# Side-chain replacements in a minibinder for ribosomal protein uS8

The target was small ribosomal subunit protein uS8 from *Caldicellulosiruptor bescii*.

Target sequence: MYVIDPIADMLTRIRNANNARHEIVDIPASKMKKAIAQILLEEGFIKDYEIIDDGKNGIIRIRLKYGPNKERAITGLKRISKPGRRVYAGKDELPRVLGGLGIAIISTSKGIMTDKKARKEGVGGEVLCYVW

Starting binder: GVDELQKEISELAAEIYDEYYEKYPKIYNKASEEIEKELGGKTKFDLSLEEILAVYKDLLRRIEEYIAAAQ

Backbone model:
Amino acid sequence: MYVIDPIADMLTRIRNANNARHEIVDIPASKMKKAIAQILLEEGFIKDYEIIDDGKNGIIRIRLKYGPNKERAITGLKRISKPGRRVYAGKDELPRVLGGLGIAIISTSKGIMTDKKARKEGVGGEVLCYVW
Amino acid sequence: GVDELQKEISELAAEIYDEYYEKYPKIYNKASEEIEKELGGKTKFDLSLEEILAVYKDLLRRIEEYIAAAQ
Repeated sequence: MYVIDPIADMLTRIRNANNARHEIVDIPASKMKKAIAQILLEEGFIKDYEIIDDGKNGIIRIRLKYGPNKERAITGLKRISKPGRRVYAGKDELPRVLGGLGIAIISTSKGIMTDKKARKEGVGGEVLCYVW
Repeated sequence: GVDELQKEISELAAEIYDEYYEKYPKIYNKASEEIEKELGGKTKFDLSLEEILAVYKDLLRRIEEYIAAAQ
């Protein structure tokens, strides 16, 4: 096992690239990481992403988003549920991130989605991370 | 400048999570829900950096008030 927490690894790579104001960050692909990238795109936190075939499991190439004054679209990311310390929330206890200006990404029986969508769908699940 | 403002926003967000979310999750969620309703569906991308900072300061203010009232 060469990565203990693949989601934490993804978030760290994004954080480091974002802080350095890189245009691109490459992340080893997985089904769950692709779903997270898709949510980041839909919620406006990244410009785009693509999947690159590297002859193995693939690479998610994320294009990071910056405003005209170099302000970062992503201000922060925090891993919540971790191997060995999982965090779950029921449908009535779904977290709200910073007054709704951020999102929580929830793994539910209906798929991986934001806290707002999970609340609309009436499902709870594992709280993967926060993004703001 | 923009860099200093974003740093202040980041530090305040981290303070809110590190000091308050894990210790006072119900209070945090109550205050956060109130602000979300007042924003009326606006996202951070509808707000200036100054407005985002003001929202985070208001969130912290409410959290501190509610903690004090609960003691």

Every structure and outcome here was computed, and none was measured in a laboratory.

## 1. p.Ser10Asn

As a variant of the template (the best design so far, initially the starting binder), p.Ser10Asn was predicted to be about equally effective. In helix 1, Ser10 had hydrogen-bonded to the backbone of target Thr75, whereas Asn merely rested against that residue. The template stayed.

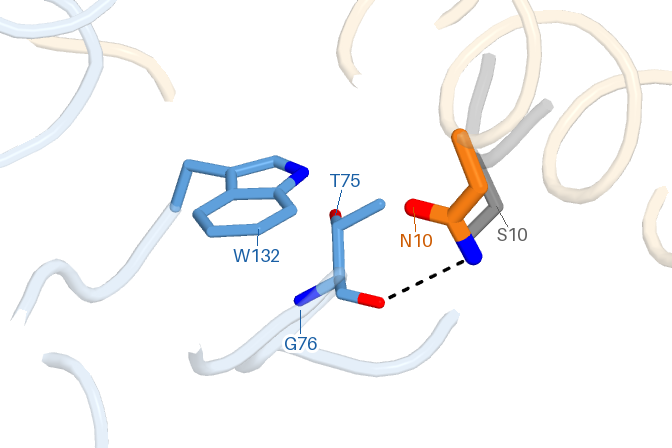
The p.Ser10Asn site beside target Thr75 and Trp132, with the old side chain gray, the new one orange and target residues blue. Only one of the repeated predictions is pictured each time, with dashes for its possible hydrogen bonds; some don't hold up in repeat predictions, and the text doesn't count them.

## 2. p.Lys44Glu/p.Phe45Tyr

The binder bearing p.Lys44Glu/p.Phe45Tyr was predicted to stick far worse than the template and was dropped. In the binder's loop, Lys44 had hydrogen-bonded to target Thr75 and the Ala73 backbone, while its neighbor Phe45 lay against target Gly44, Phe45 and Ala73. The mutant could not be placed reliably, so its contacts offered no explanation.

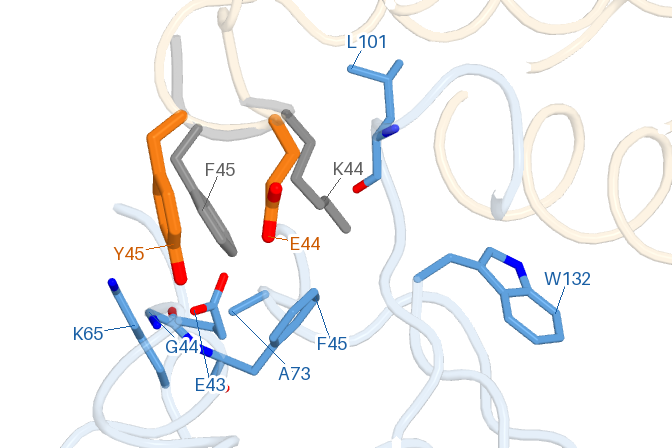
The p.Lys44Glu/p.Phe45Tyr mutant laid onto the template's pose, near target Phe45, Ala73 and Leu101.

## 3. p.Ile35Thr

By the prediction, p.Ile35Thr made little difference to binding and was not kept. Both side chains touched target Gly99 from helix 2, suggesting that a smaller, more polar residue could do this job.

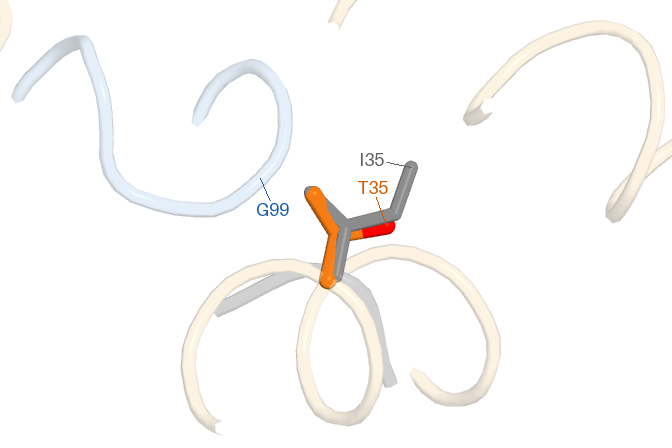
The p.Ile35Thr site beside target Gly99.

## 4. p.Glu22Lys/p.Ile35Val

The predicted affinity of p.Glu22Lys/p.Ile35Val was about the same as the template's, and the template stayed. Position 22 in helix 1 had no steady target partner with either charge. Val35, branched near the backbone like Ile and Thr, preserved the contact with target Gly99.

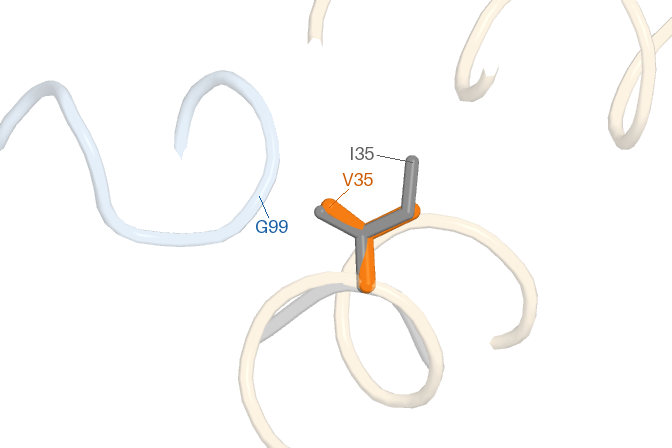
The p.Ile35Val site beside target Gly99.

## 5. p.Glu36Asn

Relative to the template, p.Glu36Asn was expected to bind about the same and was set aside. Helix 2 lost a salt bridge to target Arg96, but Asn still touched that residue and hydrogen-bonded to the target's Gly99 backbone, perhaps in compensation.

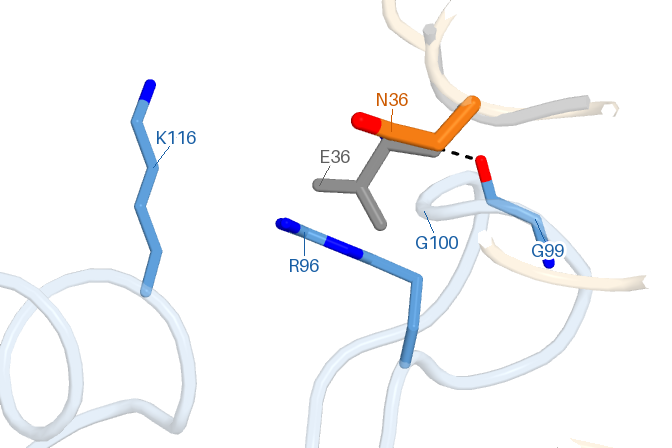
The p.Glu36Asn site with target Arg96, Gly99 and Gly100.

## 6. p.Glu33Asp/p.Phe45Ala

The pair p.Glu33Asp/p.Phe45Ala seemed to hurt predicted binding severely and was discarded. It shortened the helix 2 acid that had paired with target Arg96 and removed the aromatic ring from the binder's loop. No trustworthy arrangement emerged, and neither replacement could be blamed alone.

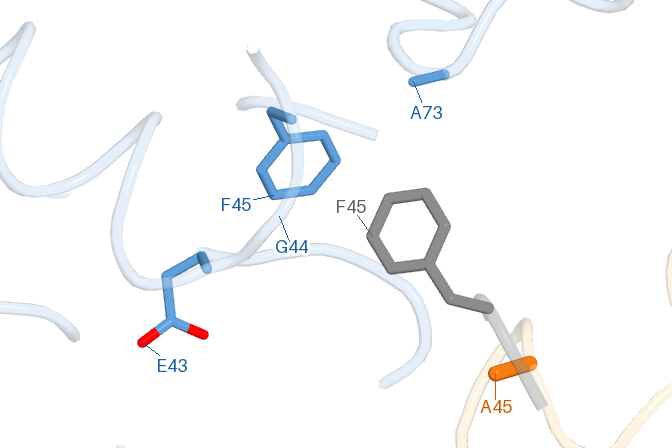
The p.Phe45Ala site with target Gly44, Phe45 and Ala73.

## 7. p.Ile35Gln/p.Lys44Arg

Mutant p.Ile35Gln/p.Lys44Arg was predicted to be a weaker binder than the template, which stayed. Gln35 still touched target Gly99. Arg44 retained the charge and hydrogen bonds of Lys but lost contact with target Trp132. Such modest differences did not identify the costly replacement.

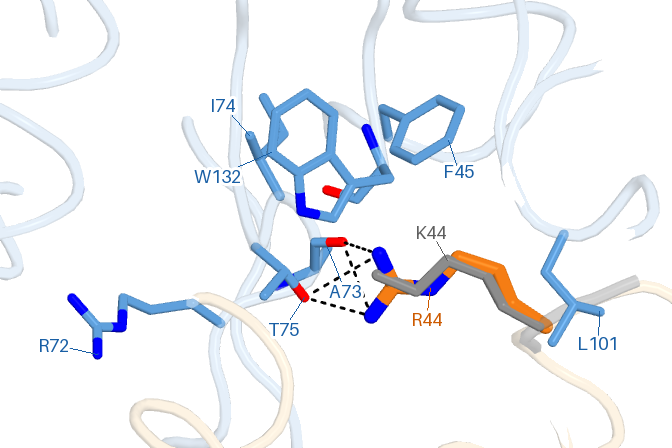
The p.Lys44Arg site with target Ala73, Thr75 and Trp132.

## 8. p.Tyr17Leu

The binder bearing p.Tyr17Leu was predicted to stick far better and became the template. In helix 1, Tyr17 had lain against target Val97, Leu98 and Tyr130, whereas Leu met Leu98 and Trp132. A compact aliphatic side chain may have fitted this hydrophobic patch better than a long ring with a polar tip. Binder Glu22 also gained a salt bridge to target Lys78, although binder Asp3 lost its bridge to target Arg21.

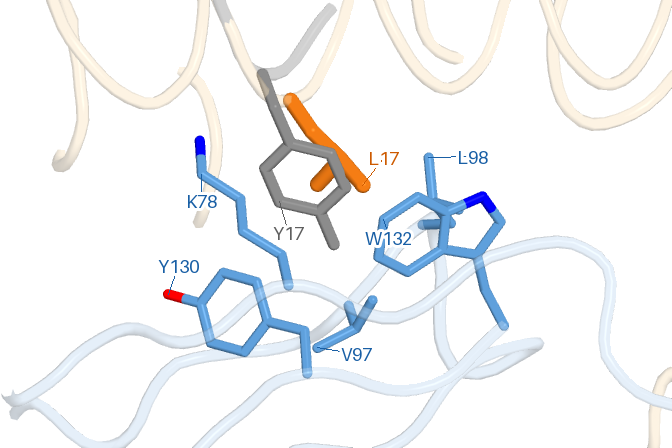
The p.Tyr17Leu site with target Leu98, Tyr130 and Trp132.

## 9. p.Gln6Glu/p.Tyr21Leu

In the model, p.Gln6Glu/p.Tyr21Leu was a gain for binding, and both helix 1 replacements entered the template. Gln6 had only touched target Glu71; Glu added a salt bridge to target Arg21 and a hydrogen bond to the Arg72 backbone. Leu21 stayed against target Tyr130 without the hydrogen bond that Tyr had made. Charge pairing was a plausible benefit, but neither replacement was tested alone.

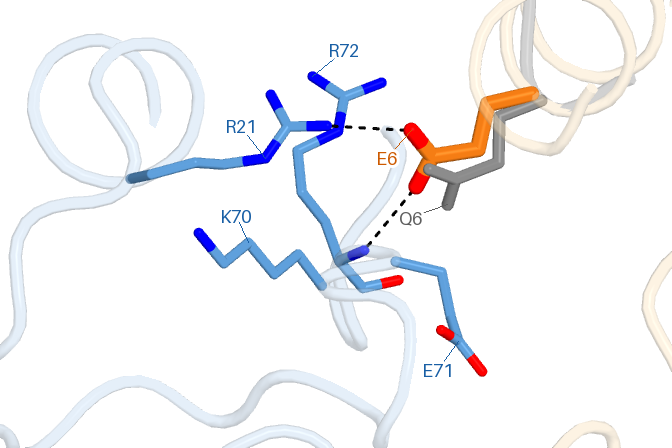
The p.Gln6Glu site with target Arg21, Glu71 and Arg72.

## 10. p.Ser32Asp/p.Phe45Ala

Computed affinity for p.Ser32Asp/p.Phe45Ala roughly matched the template's, and the pair was not adopted. In helix 2, Ser32 had hydrogen-bonded to the target backbone at Arg96 and Gly99; Asp did so at Leu98 and Gly99. Binder Ala45 made no steady contact. The ring was thus dispensable in this combination, in contrast to mutant 6.

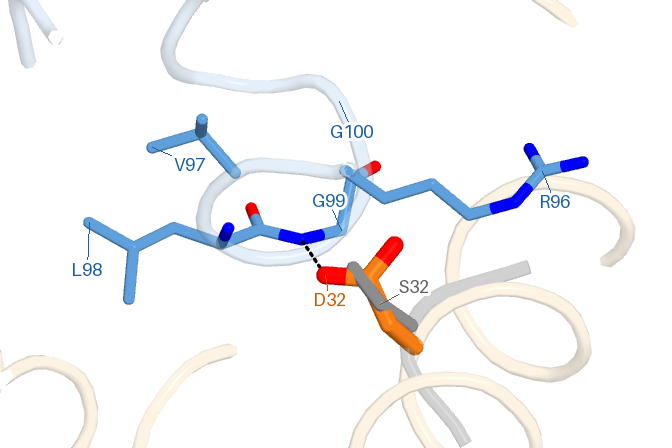
The p.Ser32Asp site with target Arg96, Leu98 and Gly99.

## 11. p.Lys44Glu

Relative to the template, p.Lys44Glu was expected to bind far worse and was rejected. Glu still touched target Phe45 and Leu101 but lost the hydrogen bond to the Ala73 backbone. Lysine can donate to a backbone carbonyl, whereas a carboxylate cannot and is repelled by it. This probably contributed to the result for mutant 2 as well.

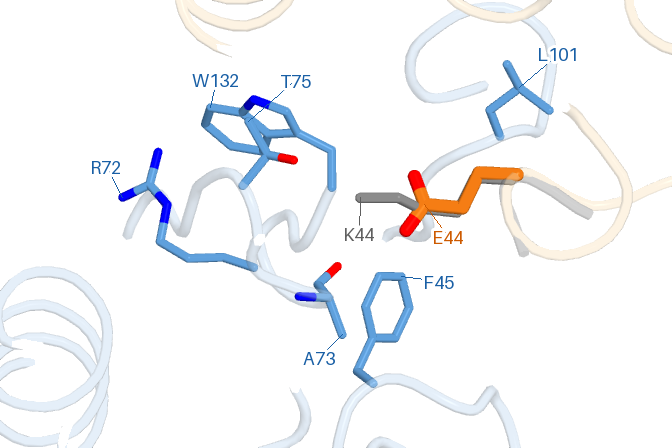
The p.Lys44Glu site with target Phe45, Ala73 and Leu101.

## 12. p.Ala14Val/p.Ile35Leu

The pair p.Ala14Val/p.Ile35Leu appeared to harm predicted binding, so the template stayed. In helix 1, Val14 leaned on target Trp132, which Ala had only grazed, while Leu35 nearly lost touch with target Gly99. Leu, like Gln in mutant 7, lacks the branch near the backbone, though both came with a second replacement that could have been responsible.

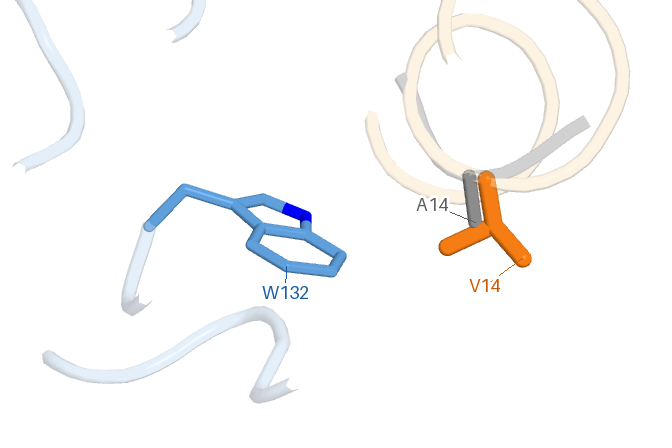
The p.Ala14Val site beside target Trp132.

## 13. p.Glu33Asp/p.Lys44Met

As a variant of the template, p.Glu33Asp/p.Lys44Met was computed to be a weaker binder and was dropped. Asp33 preserved the salt bridge to target Arg96. Met44 touched target Phe45, Leu101 and Trp132 but could not hydrogen-bond to the Ala73 backbone. The missing amine was a likely cause, although it was not isolated.

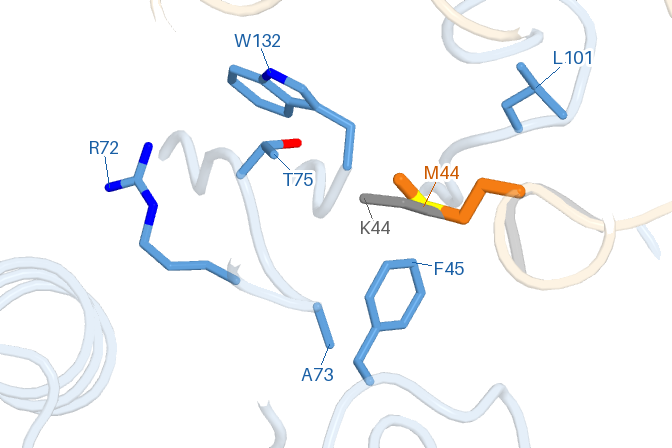
The p.Lys44Met site with target Ala73, Leu101 and Trp132.

## 14. p.Glu22Arg/p.Glu36Lys

The binder bearing p.Glu22Arg/p.Glu36Lys was predicted to stick about as well as the template, which was retained. The reversals removed salt bridges to target Lys78 and Arg96, respectively, though Lys36 still touched Arg96 and Gly99. These bridges apparently mattered little, perhaps because other binder acids served the same partners.

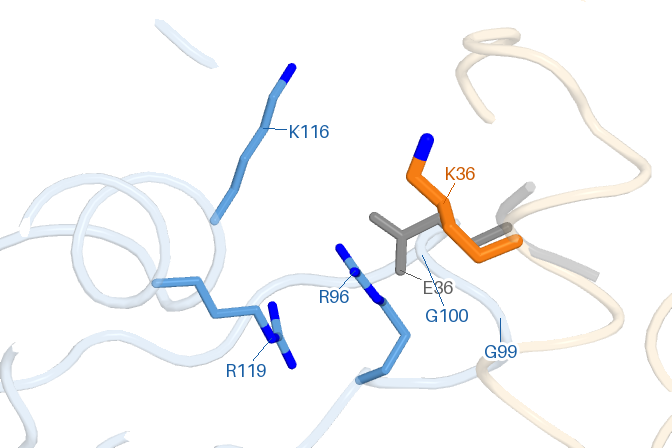
The p.Glu36Lys site with target Arg96, Gly99 and Gly100.

## 15. p.Ser10Asn/p.Ala14Glu

The prediction made p.Ser10Asn/p.Ala14Glu a gain for binding, and this mutant became the template. Ser10 and Ala14 had only brushed the target. Asn10 now rested on target Thr75 and hydrogen-bonded to Trp132, while Glu14 lay against the same tryptophan. Binder Asp3 also regained its salt bridge to target Arg21. Since Asn10 had been neutral in mutant 1, the gain may have required Glu14 or the intervening replacements.

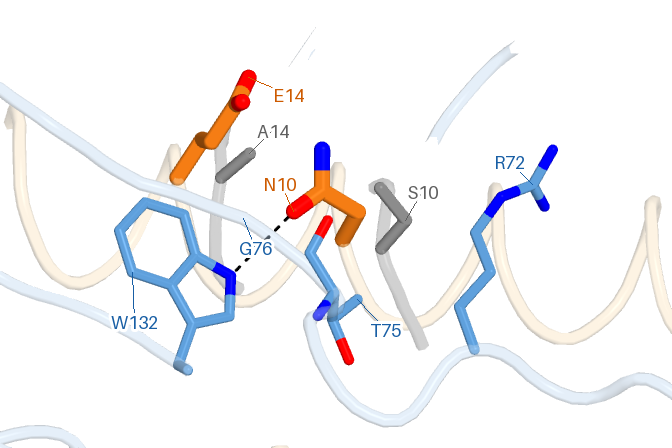
The p.Ser10Asn/p.Ala14Glu sites with target Thr75 and Trp132.

## 16. p.Glu36Tyr/p.Tyr56Ser

Modelled affinity for p.Glu36Tyr/p.Tyr56Ser was about level with the template's, and neither replacement was kept. Tyr36 gave up the salt bridge to target Arg96 but still touched it and formed a main-chain hydrogen bond with target Gly99. In helix 3, Ser56 lost most of the contact that Tyr had made with target Leu98 and Leu101. The contacts did not clearly explain this tolerance.

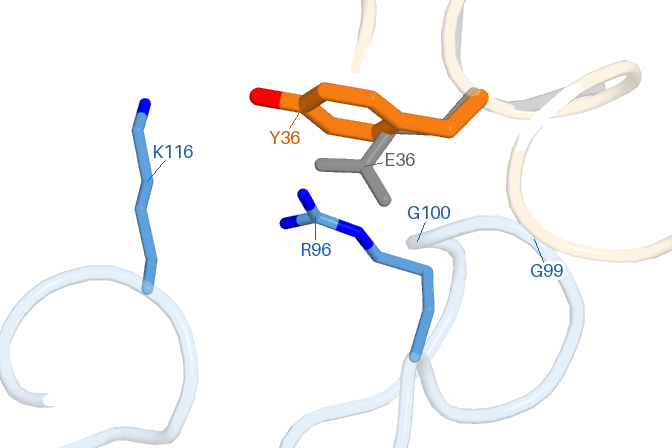
The p.Glu36Tyr site with target Arg96, Gly99 and Gly100.

## 17. p.Leu21Ile

Relative to the template, p.Leu21Ile was expected to bind about equally, so Leu stayed. Both isomers rested against target Tyr130, suggesting that hydrophobic contact mattered more here than exact branching.

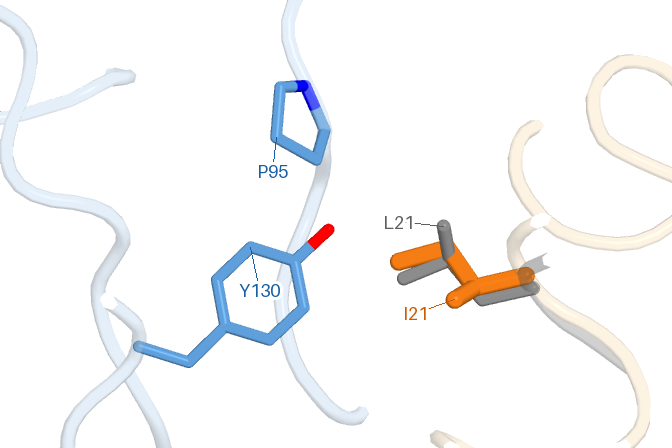
The p.Leu21Ile site with target Pro95 and Tyr130.

## 18. p.Asn10Gln/p.Val55Leu

The pair p.Asn10Gln/p.Val55Leu seemed to damage predicted binding greatly and was rejected. Gln10 lost the hydrogen bond to target Trp132 and scarcely reached Thr75, and binder Asp3 and Glu6 both lost their bridges to target Arg21. In helix 3, Leu55 touched target Leu101 as Val had.

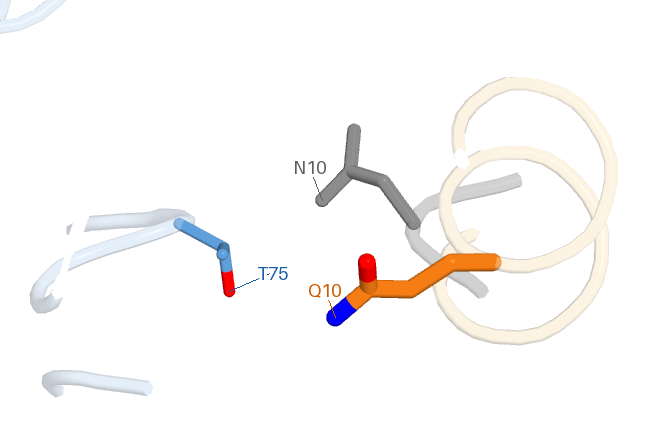
The p.Asn10Gln site beside target Thr75, with the old binder laid onto the new pose.

## 19. p.Asn10Gln

On its own, p.Asn10Gln was predicted to be a weaker binder than the template, which stayed. The hydrogen bond to target Trp132 and most of the Thr75 contact again disappeared, so the extra methylene probably misplaced the amide. The milder loss than in mutant 18 suggested that binder Leu55 had added a cost, though its contacts did not show why.

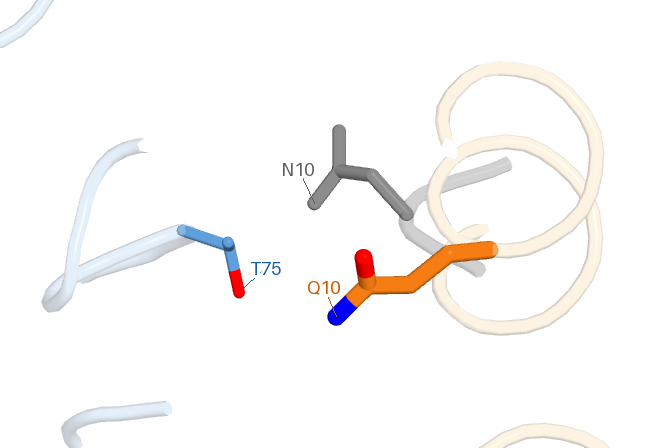
The single p.Asn10Gln replacement near target Thr75, with the old binder laid onto the new pose.

## What the predictions favored

The best design was mutant 15, carrying p.Gln6Glu/p.Ser10Asn/p.Ala14Glu/p.Tyr17Leu/p.Tyr21Leu, all in helix 1. It had a confidently modelled interface and was predicted to bind far better than the starting binder.

Final binder: GVDELEKEINELAEEILDEYLEKYPKIYNKASEEIEKELGGKTKFDLSLEEILAVYKDLLRRIEEYIAAAQ

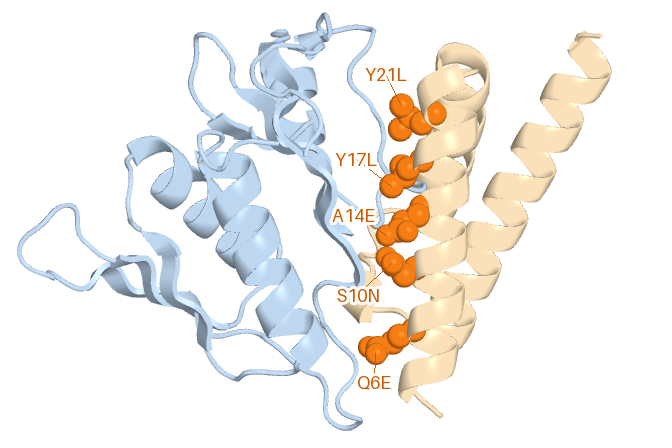
The final complex, with the target pale blue, the binder pale orange and side chains that differ from the start as orange spheres.

The predictions favored aliphatic side chains facing target Leu98, Tyr130 and Trp132: Leu at binder position 17, the clearest single gain, and Leu or Ile at 21. They also favored, as parts of paired replacements, Glu6 facing target Arg21 and Arg72, and Asn10 with Glu14 beside target Trp132.

Binder Lys44, donating hydrogen bonds to target Ala73 and Thr75, was best left alone. Binder Tyr28, Asn29 and Ser32 hydrogen-bonded to the target backbone between Arg96 and Gly99, and hydrophobic binder residues 39, 47, 52 and 55 surrounded target Leu101, though most of these positions went untested. Position 35 accepted Ile, Val or Thr, and positions 22 and 36 tolerated even reversed charge.

The predictions argued most clearly against Glu at binder position 44 and Gln at 10. Less certainly, they disfavored Arg or Met at 44, Gln or Leu at 35, and Leu at 55.